Interviewer: An arginine lies at the heart of the pocket that SH2 domains typically use to recognise phosphotyrosine. Our target is an SH2 domain-containing protein from Neognathae, and the binder is a 92-residue helical minibinder.

The target sequence is: MGHGGEWWYAGRISRQLAEERLLKCKHPGAFLIRDSESSPGEFSISVNYGQHVQHFKVLREKNGKYFLWEEKFNSLNELVDFYRTTTIAKKQQIFLRDEDQTQEVPSGDGNVQGWGVE

The starting binder is: SEEEAEEELETGLSLEERARLVEEAAVKIAVEGDKAGARKLIKKLTHRDKAKLFKAAERIIEEMAAKDPKKAKEYEPGKDEVYMKIQSALAD

Computed backbone of the complex, before any changes:
């Protein structure tokens, strides 16, 4: 069970929202896994490719294994970890990396209450 | 089969009808660049039907390349790029 409790699992967010979020990241390879809106129980992976976000449908074998290309995995976590060190793209090197809050860091060191909280 | 009967109940479409939709969606993605039109058809398909898109698109591109090499250059940036287009269309 590799899809619960991970930072990269975004749940049920739209394709559009995933694109907006990942394009704010400065680093190619920033990614998330989201629930498919049109196909309940299925997952999509959205990946920052630098100039755009590429989306992948997570495919399933009849035996339940997950895959995007030819390599098969027993869990989403194993799939993700594989593509951290093997490029997920074929014509450029894109390695999955956790979504990074480079421009969206909230107020510093533990002052999480917004002044002016309504 | 039991799987076929379940898929027909789930989709309201026979296996043959879904096979035609797979072929049509593959053309829209691989040849026409009509991602939105393809997604409308894809919504009618099962998970197993969707997996068939990759082979259908590959076959269509190869057939086109054999018939019209000039157009094939426009539609064959590489098998990986076709796979990526299909992936993008599937990942709503």
């Amino acid at each position: 069970m590799g899809h619960g409790g991970e930072w990269w699992y975004a749940g049920r967010i739209s394709r559009q929202l995933a694109e907006e979020r990942l394009l704010k990241c400065k680093h190619p390879g920033a990614f998330l896994i989201r629930d498919s809106e049109s196909s309940p129980g299925e997952f999509s992976i959205s990946v920052n490719y630098g100039q755009h976000v590429q989306h992948f449908k997570v495919l399933r074998e009849k035996n339940g294994k997950y895959f995007l290309w030819e390599e098969k995995f027993n869990s989403l976590n194993e799939l993700v970890d594989f593509y951290r060190t093997t490029t997920i793209a074929k014509k450029q090197q894109i390695f999955l990396r956790d979504e990074d809050q480079t421009q969206e860091v909230p107020s510093g060191d533990g002052n999480v209450q917004g002044w002016g909280v309504e | 089969s039991e799987e076929e009967a379940e898929e027909e109940l789930e989709t309201g479409l026979s296996l043959e009808e879904r096979a035609r939709l797979v072929e049509e969606a593959a053309v829209k993605i691989a040849v026409e660049g009509d991602k939105a039109g393809a997604r409308k058809l894809i919504k009618k398909l099962t998970h197993r039907d969707k997996a068939k898109l990759f082979k259908a698109a590959e076959r269509i591109i190869e057939e086109m390349a054999a018939k019209d090499p000039k157009k094939a250059k426009e539609y064959e940036p590489g098998k990986d790029e076709v796979y990526m287009k299909i992936q993008s269309a599937l990942a709503d």

How do they meet?

Designer: The structures and binding effects here are computed, so however plausible they sound, none is a measurement. The binder touches the target mainly through its fourth and fifth helices and its C-terminal loop. Each step makes replacements in the parent sequence, meaning the best binder so far, and is judged against it.

Interviewer: What is the expected effect of changing aspartate 92 to valine?

Designer: It is expected to diminish binding. Asp92 ends the binder's terminal loop and hydrogen bonds to the target's Ser36 and Ser38. Valine's side chain cannot make such bonds, which may be why the variant has no reliable predicted placement. Aspartate stays.

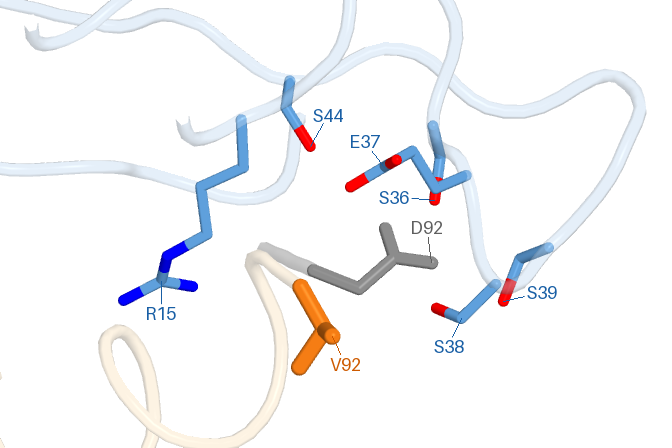
Aspartate 92 to valine near target Ser36 and Ser38, with the old side chain gray, the new one orange and target residues blue. In every panel, a dashed line is a polar contact in that particular model; only those that persist from model to model count as bonds in the text.

Interviewer: Is glutamine 87 to glutamate a favourable change?

Designer: No, it is predicted to be unfavourable. Gln87, on the binder's fifth helix, rests against target Phe56 and hydrogen bonds to the backbone of Lys57 and Leu68. With glutamate, the docking becomes uncertain. The shape is similar, but losing the amide's hydrogen bond donor and adding a charge probably suits that backbone poorly.

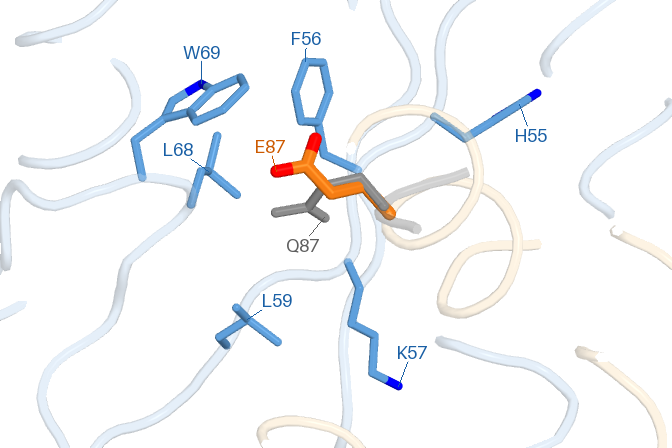
Glutamine 87 to glutamate, laid onto the parent's pose, near target Phe56, Lys57 and Leu68.

Interviewer: Is phenylalanine 54 to leucine likely to hurt the interaction?

Designer: No, it is predicted to help, and Leu54 enters the parent sequence. Both side chains reach from the fourth helix to the target's Leu59. The smaller one may fit more comfortably, though the contacts alone don't explain the gain.

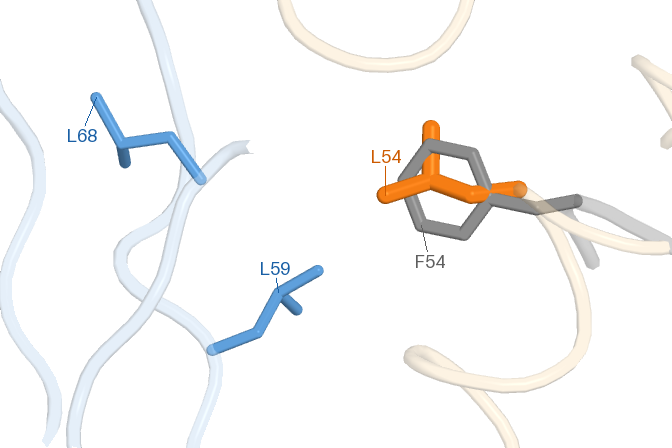
Phenylalanine 54 to leucine beside target Leu59 and Leu68.

Interviewer: What should leucine 90 to valine do to binding?

Designer: The prediction is weaker binding. Leu90, in the binder's terminal loop, lies against target Lys57, while the valine variant yields no dependable complex. A shorter side chain may fail to reach the lysine's hydrocarbon stem.

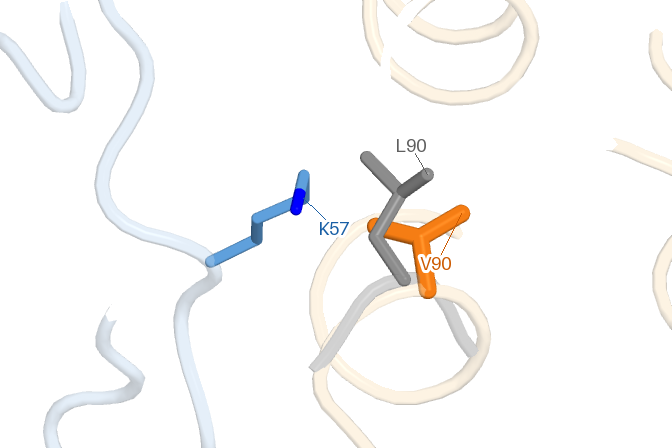
Leucine 90 to valine beside target Lys57.

Interviewer: Is serine 88 to aspartate favourable?

Designer: Yes, the predictions favour it, and it is carried forward. On the fifth helix, Ser88 hydrogen bonds to target Arg15 through both backbone and side chain. Aspartate keeps the backbone bond and forms a salt bridge with that arginine, which plausibly accounts for the gain in this parent sequence.

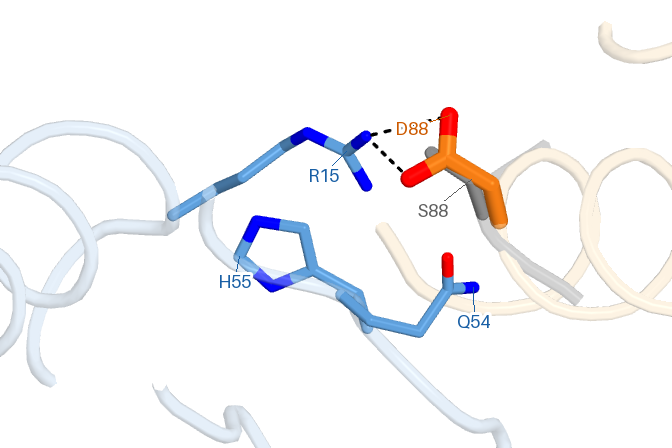
Serine 88 to aspartate near target Arg15, Gln54 and His55.

Interviewer: Does leucine 90 to tyrosine hurt the interaction?

Designer: Yes, it is predicted to hurt badly. Where leucine leans on target Lys57, tyrosine leaves the binder with no trustworthy placement. Its large, rigid ring may be the wrong shape for that spot.

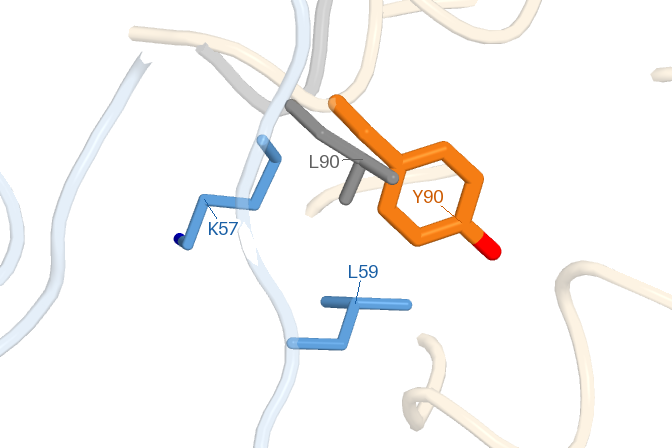
Leucine 90 to tyrosine near target Lys57 and Leu59.

Interviewer: What do you expect from aspartate 92 to threonine?

Designer: It is expected to reduce binding. Threonine keeps a hydrogen bond to target Ser38 but loses aspartate's bonds to Ser36 and the Ser38 backbone. New backbone bonds, from Thr92 to target Glu37 and from binder Ala91 to target Arg34, do not compensate. This serine-rich loop seems to prefer a carboxylate.

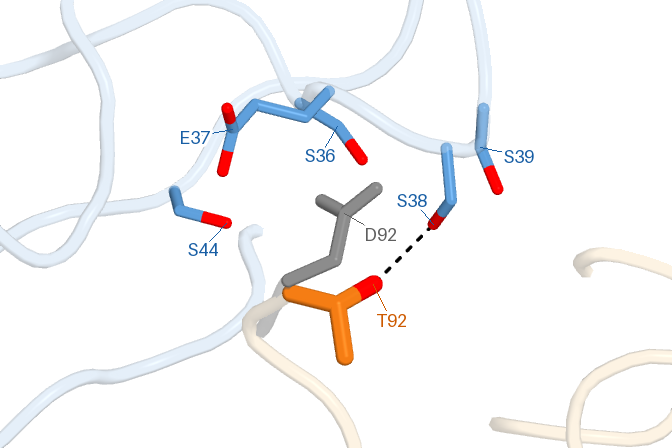
Aspartate 92 to threonine beside target Ser36, Glu37 and Ser38.

Interviewer: Is aspartate 80 to glutamine a favourable replacement?

Designer: It is predicted to be neutral, so aspartate stays. From the fifth helix, Asp80 touches the target's Lys90 and Lys91, while glutamine touches only Lys90. A negative charge appears unnecessary here, despite the nearby lysines.

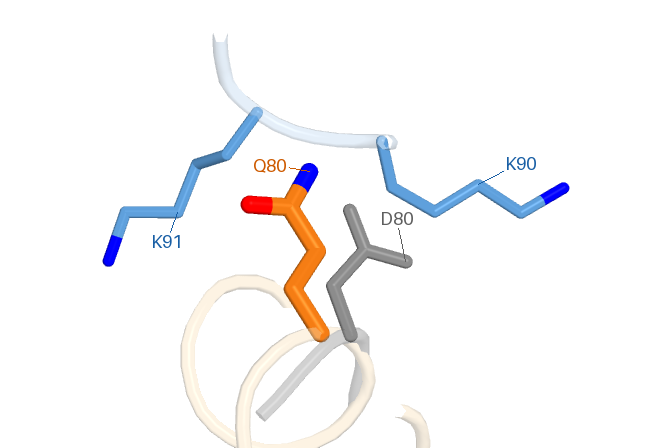
Aspartate 80 to glutamine beside target Lys90 and Lys91.

Interviewer: Is leucine 90 to glutamate likely to do harm?

Designer: Yes, the predicted loss is large. One might imagine glutamate pairing with target Lys57, but leucine's packing there gives way to no convincing complex at all. Together with valine and tyrosine, this suggests that both leucine's shape and its nonpolar character matter.

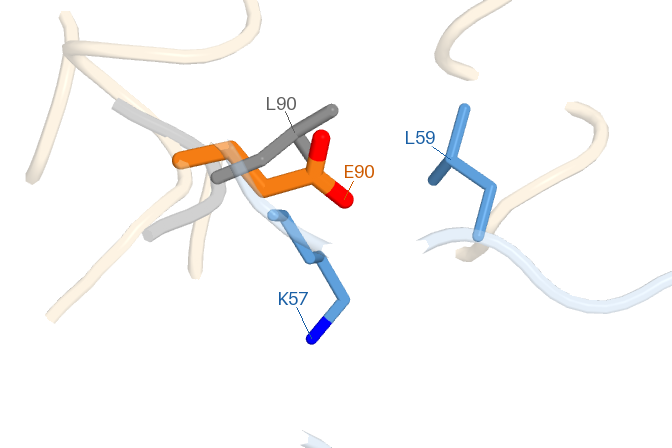
Leucine 90 to glutamate near target Lys57 and Leu59.

Interviewer: How is alanine 91 to leucine expected to affect binding?

Designer: Essentially no effect is expected, and alanine remains. Either residue in this loop position sits against the target's His55, Phe56 and Lys57. Leucine loses a backbone hydrogen bond to target Arg15, while binder Tyr83 and Gln87 gain some packing, so the changes may cancel.

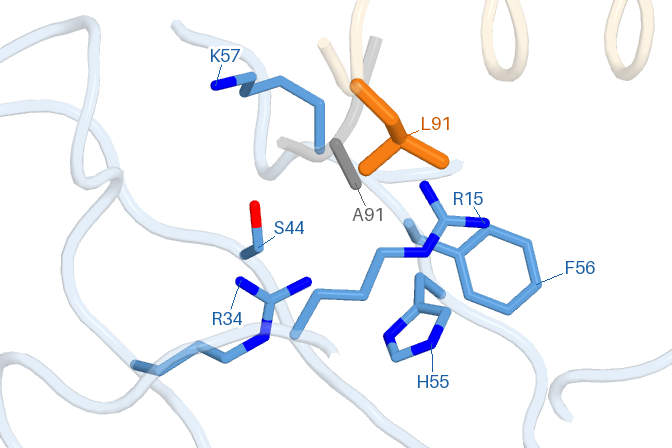
Alanine 91 to leucine among target Arg15, His55, Phe56 and Lys57.

Interviewer: Does aspartate 80 to tyrosine favour binding?

Designer: It is modelled as neither helpful nor harmful, and is not kept. The ring retains the contacts with target Lys90 and Lys91 and also reaches Trp69. Touching more of the target does not necessarily improve a design.

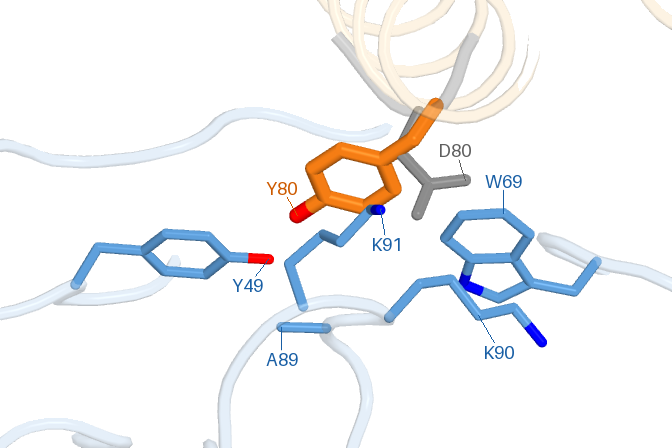
Aspartate 80 to tyrosine near target Trp69, Lys90 and Lys91.

Interviewer: Would histidine 47 to glutamine hurt?

Designer: No, predicted binding stays about the same, and so the parent sequence stands. His47, on the fourth helix, hydrogen bonds to target Glu42 and the backbone of Arg60. Glutamine still touches both but bonds to the target's Val58 backbone instead, apparently an even trade.

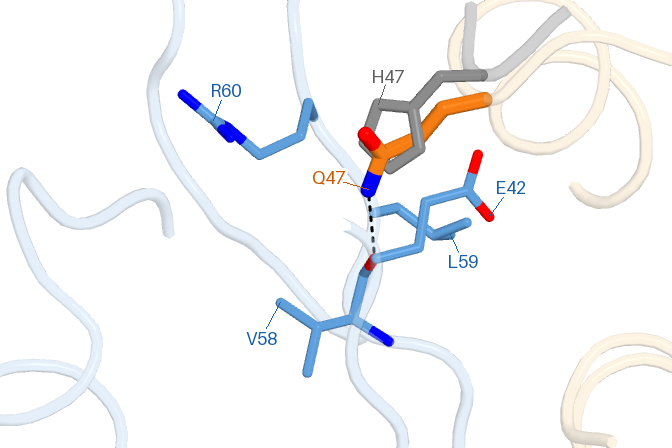
Histidine 47 to glutamine near target Glu42, Val58 and Arg60.

Interviewer: What is the expected effect of methionine 84 to aspartate?

Designer: Binding is expected to be about unchanged, and methionine stays. Met84, on the fifth helix, lies against target Gln54, Phe56 and Trp69. Aspartate gives up both aromatic contacts but keeps the packing and backbone hydrogen bond with Gln54. The contacts don't show why so drastic a change costs so little.

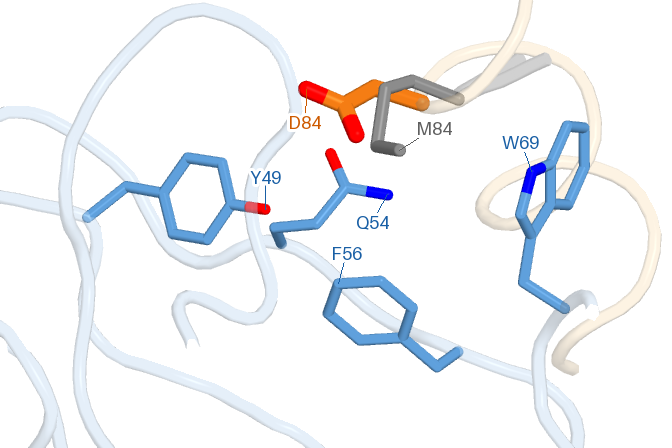
Methionine 84 to aspartate near target Gln54, Phe56 and Trp69.

Interviewer: Is tyrosine 83 to leucine favourable?

Designer: Yes, it is predicted to be strongly favourable, and Leu83 joins the parent sequence. On the fifth helix, tyrosine touches target Trp69 and hydrogen bonds to the Leu68 backbone. Leucine loses that bond but keeps the tryptophan contact, and binder Leu54 now reaches Trp69 too. A compact nonpolar side chain may let both helices settle around the ring.

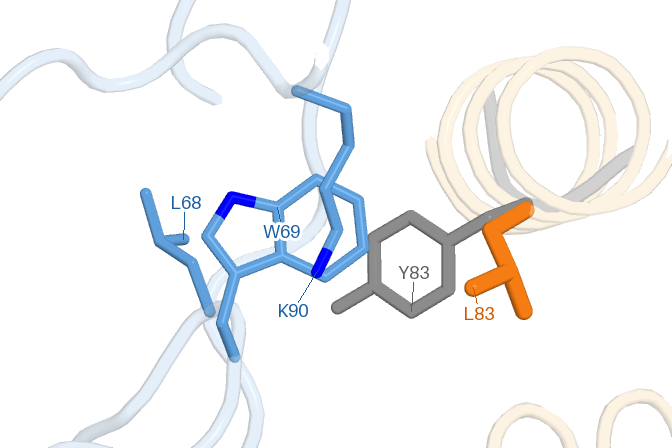
Tyrosine 83 to leucine beside target Leu68, Trp69 and Lys90.

Interviewer: Is glutamine 87 to leucine likely to hurt the interaction?

Designer: Yes, severely, according to the prediction. Glutamine nestles against target Phe56 and Trp69 while bonding to the backbone of Lys57 and Leu68. With leucine, no credible binding arrangement emerges, presumably because a nonpolar side chain leaves those backbone groups without a partner.

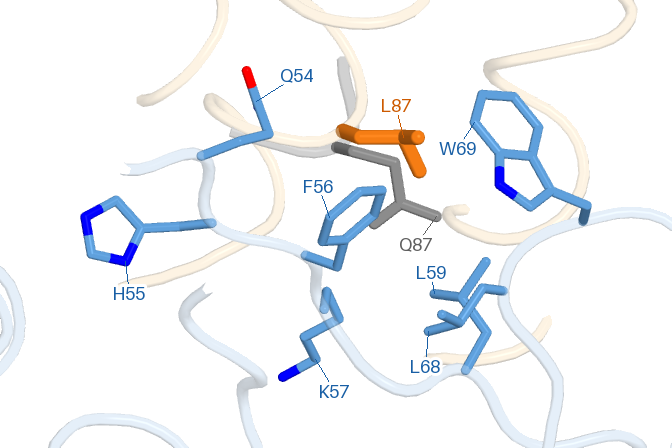
Glutamine 87 to leucine among target Phe56, Lys57, Leu68 and Trp69.

Interviewer: What should alanine 91 to arginine do?

Designer: It is expected to diminish binding greatly. Arginine still touches target His55, but loses alanine's contact with Phe56 and its backbone bond to Arg15. It also presses a positive charge against that target arginine. Since leucine is tolerated here, repulsion is a likelier cause than size alone.

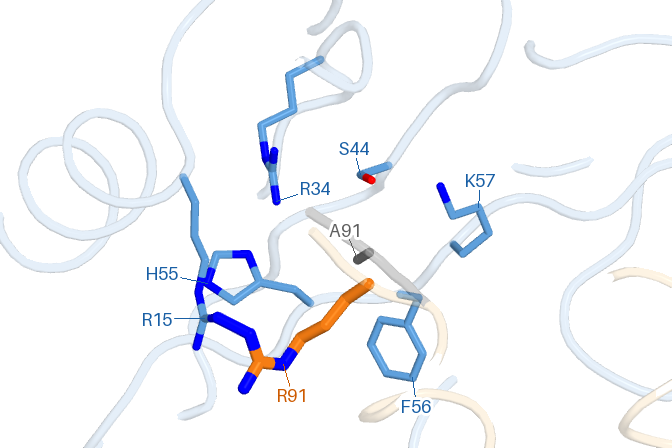
Alanine 91 to arginine near target Arg15, Arg34 and His55.

Interviewer: Is it favourable to combine valine 27 to alanine, histidine 47 to tyrosine and proline 77 to alanine?

Designer: Yes, the set is predicted to be favourable, and all three are kept. Position 27, on the binder's second helix, has no lasting target contact either way. Tyr47 keeps histidine's packing against target Arg60 but not against Glu42. On the fifth helix, Pro77 only grazes target Lys91, whereas Ala77 makes a backbone hydrogen bond to it. Removing proline might also steady the helix, but no single replacement can take the credit.

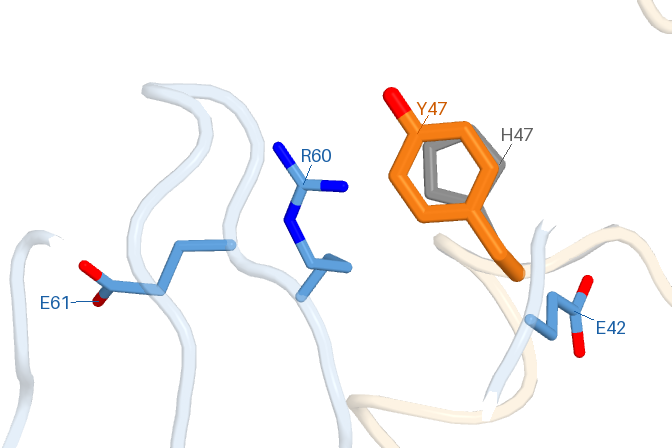
Histidine 47 to tyrosine near target Glu42, Arg60 and Glu61.

Interviewer: Would alanine 51 to valine, methionine 84 to serine and glutamine 87 to isoleucine together hurt?

Designer: Yes, predicted binding falls sharply. Binder position 51, on the fourth helix, shifts from target Phe67 to Leu59. Ser84 keeps the backbone bond to target Gln54 but loses methionine's broad packing. Ile87 still meets target Phe56 and Trp69, without glutamine's hydrogen bonds. That loss fits the other results at position 87, though this step cannot separate the three effects.

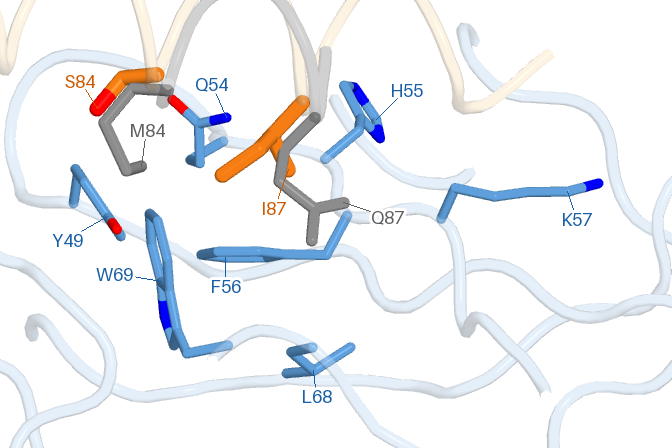
Glutamine 87 to isoleucine and methionine 84 to serine near target Gln54, Phe56 and Trp69.

Interviewer: What is the expected effect of aspartate 88 to serine?

Designer: No real effect is expected, so aspartate stays. The salt bridge to target Arg15 reverts to a hydrogen bond, and the backbone bond persists. Aspartate's earlier advantage seems to depend on the surrounding sequence, for reasons the contacts leave unclear.

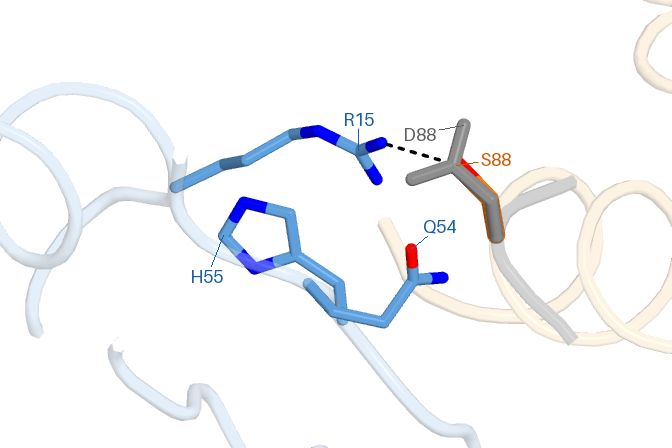
Aspartate 88 to serine near target Arg15, Gln54 and His55.

Interviewer: Which design comes out best overall?

Designer: The one carrying Ala27, Tyr47, Leu54, Ala77, Leu83 and Asp88. It is predicted to bind far better than the start, and its interface is modelled with confidence.

Its sequence is: SEEEAEEELETGLSLEERARLVEEAAAKIAVEGDKAGARKLIKKLTYRDKAKLLKAAERIIEEMAAKDPKKAKEYEAGKDEVLMKIQDALAD

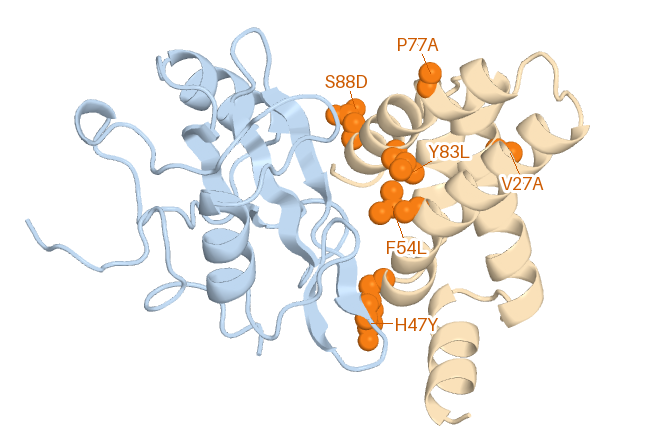
The final complex, with the target pale blue, the binder pale orange and side chains that differ from the start as orange spheres.

Interviewer: So what does this target want from a binder?

Designer: The predictions favour three anchors on the binder: glutamine at 87 to bond with the target's Lys57 and Leu68 backbone, leucine at 90 against target Lys57, and aspartate at 92 for target Ser36 and Ser38. Beside target Trp69, they prefer leucine to the original aromatic residues at binder positions 54 and especially 83.

Near target Arg15, they favour aspartate at 88, though serine does as well in the final setting, and alanine or leucine at 91. Binder positions 47, 80 and 84 are more forgiving. The things to avoid are a positive charge at 91, a side chain without the amide at 87, a shorter, aromatic or acidic residue at 90, and loss of the side-chain carboxylate at 92.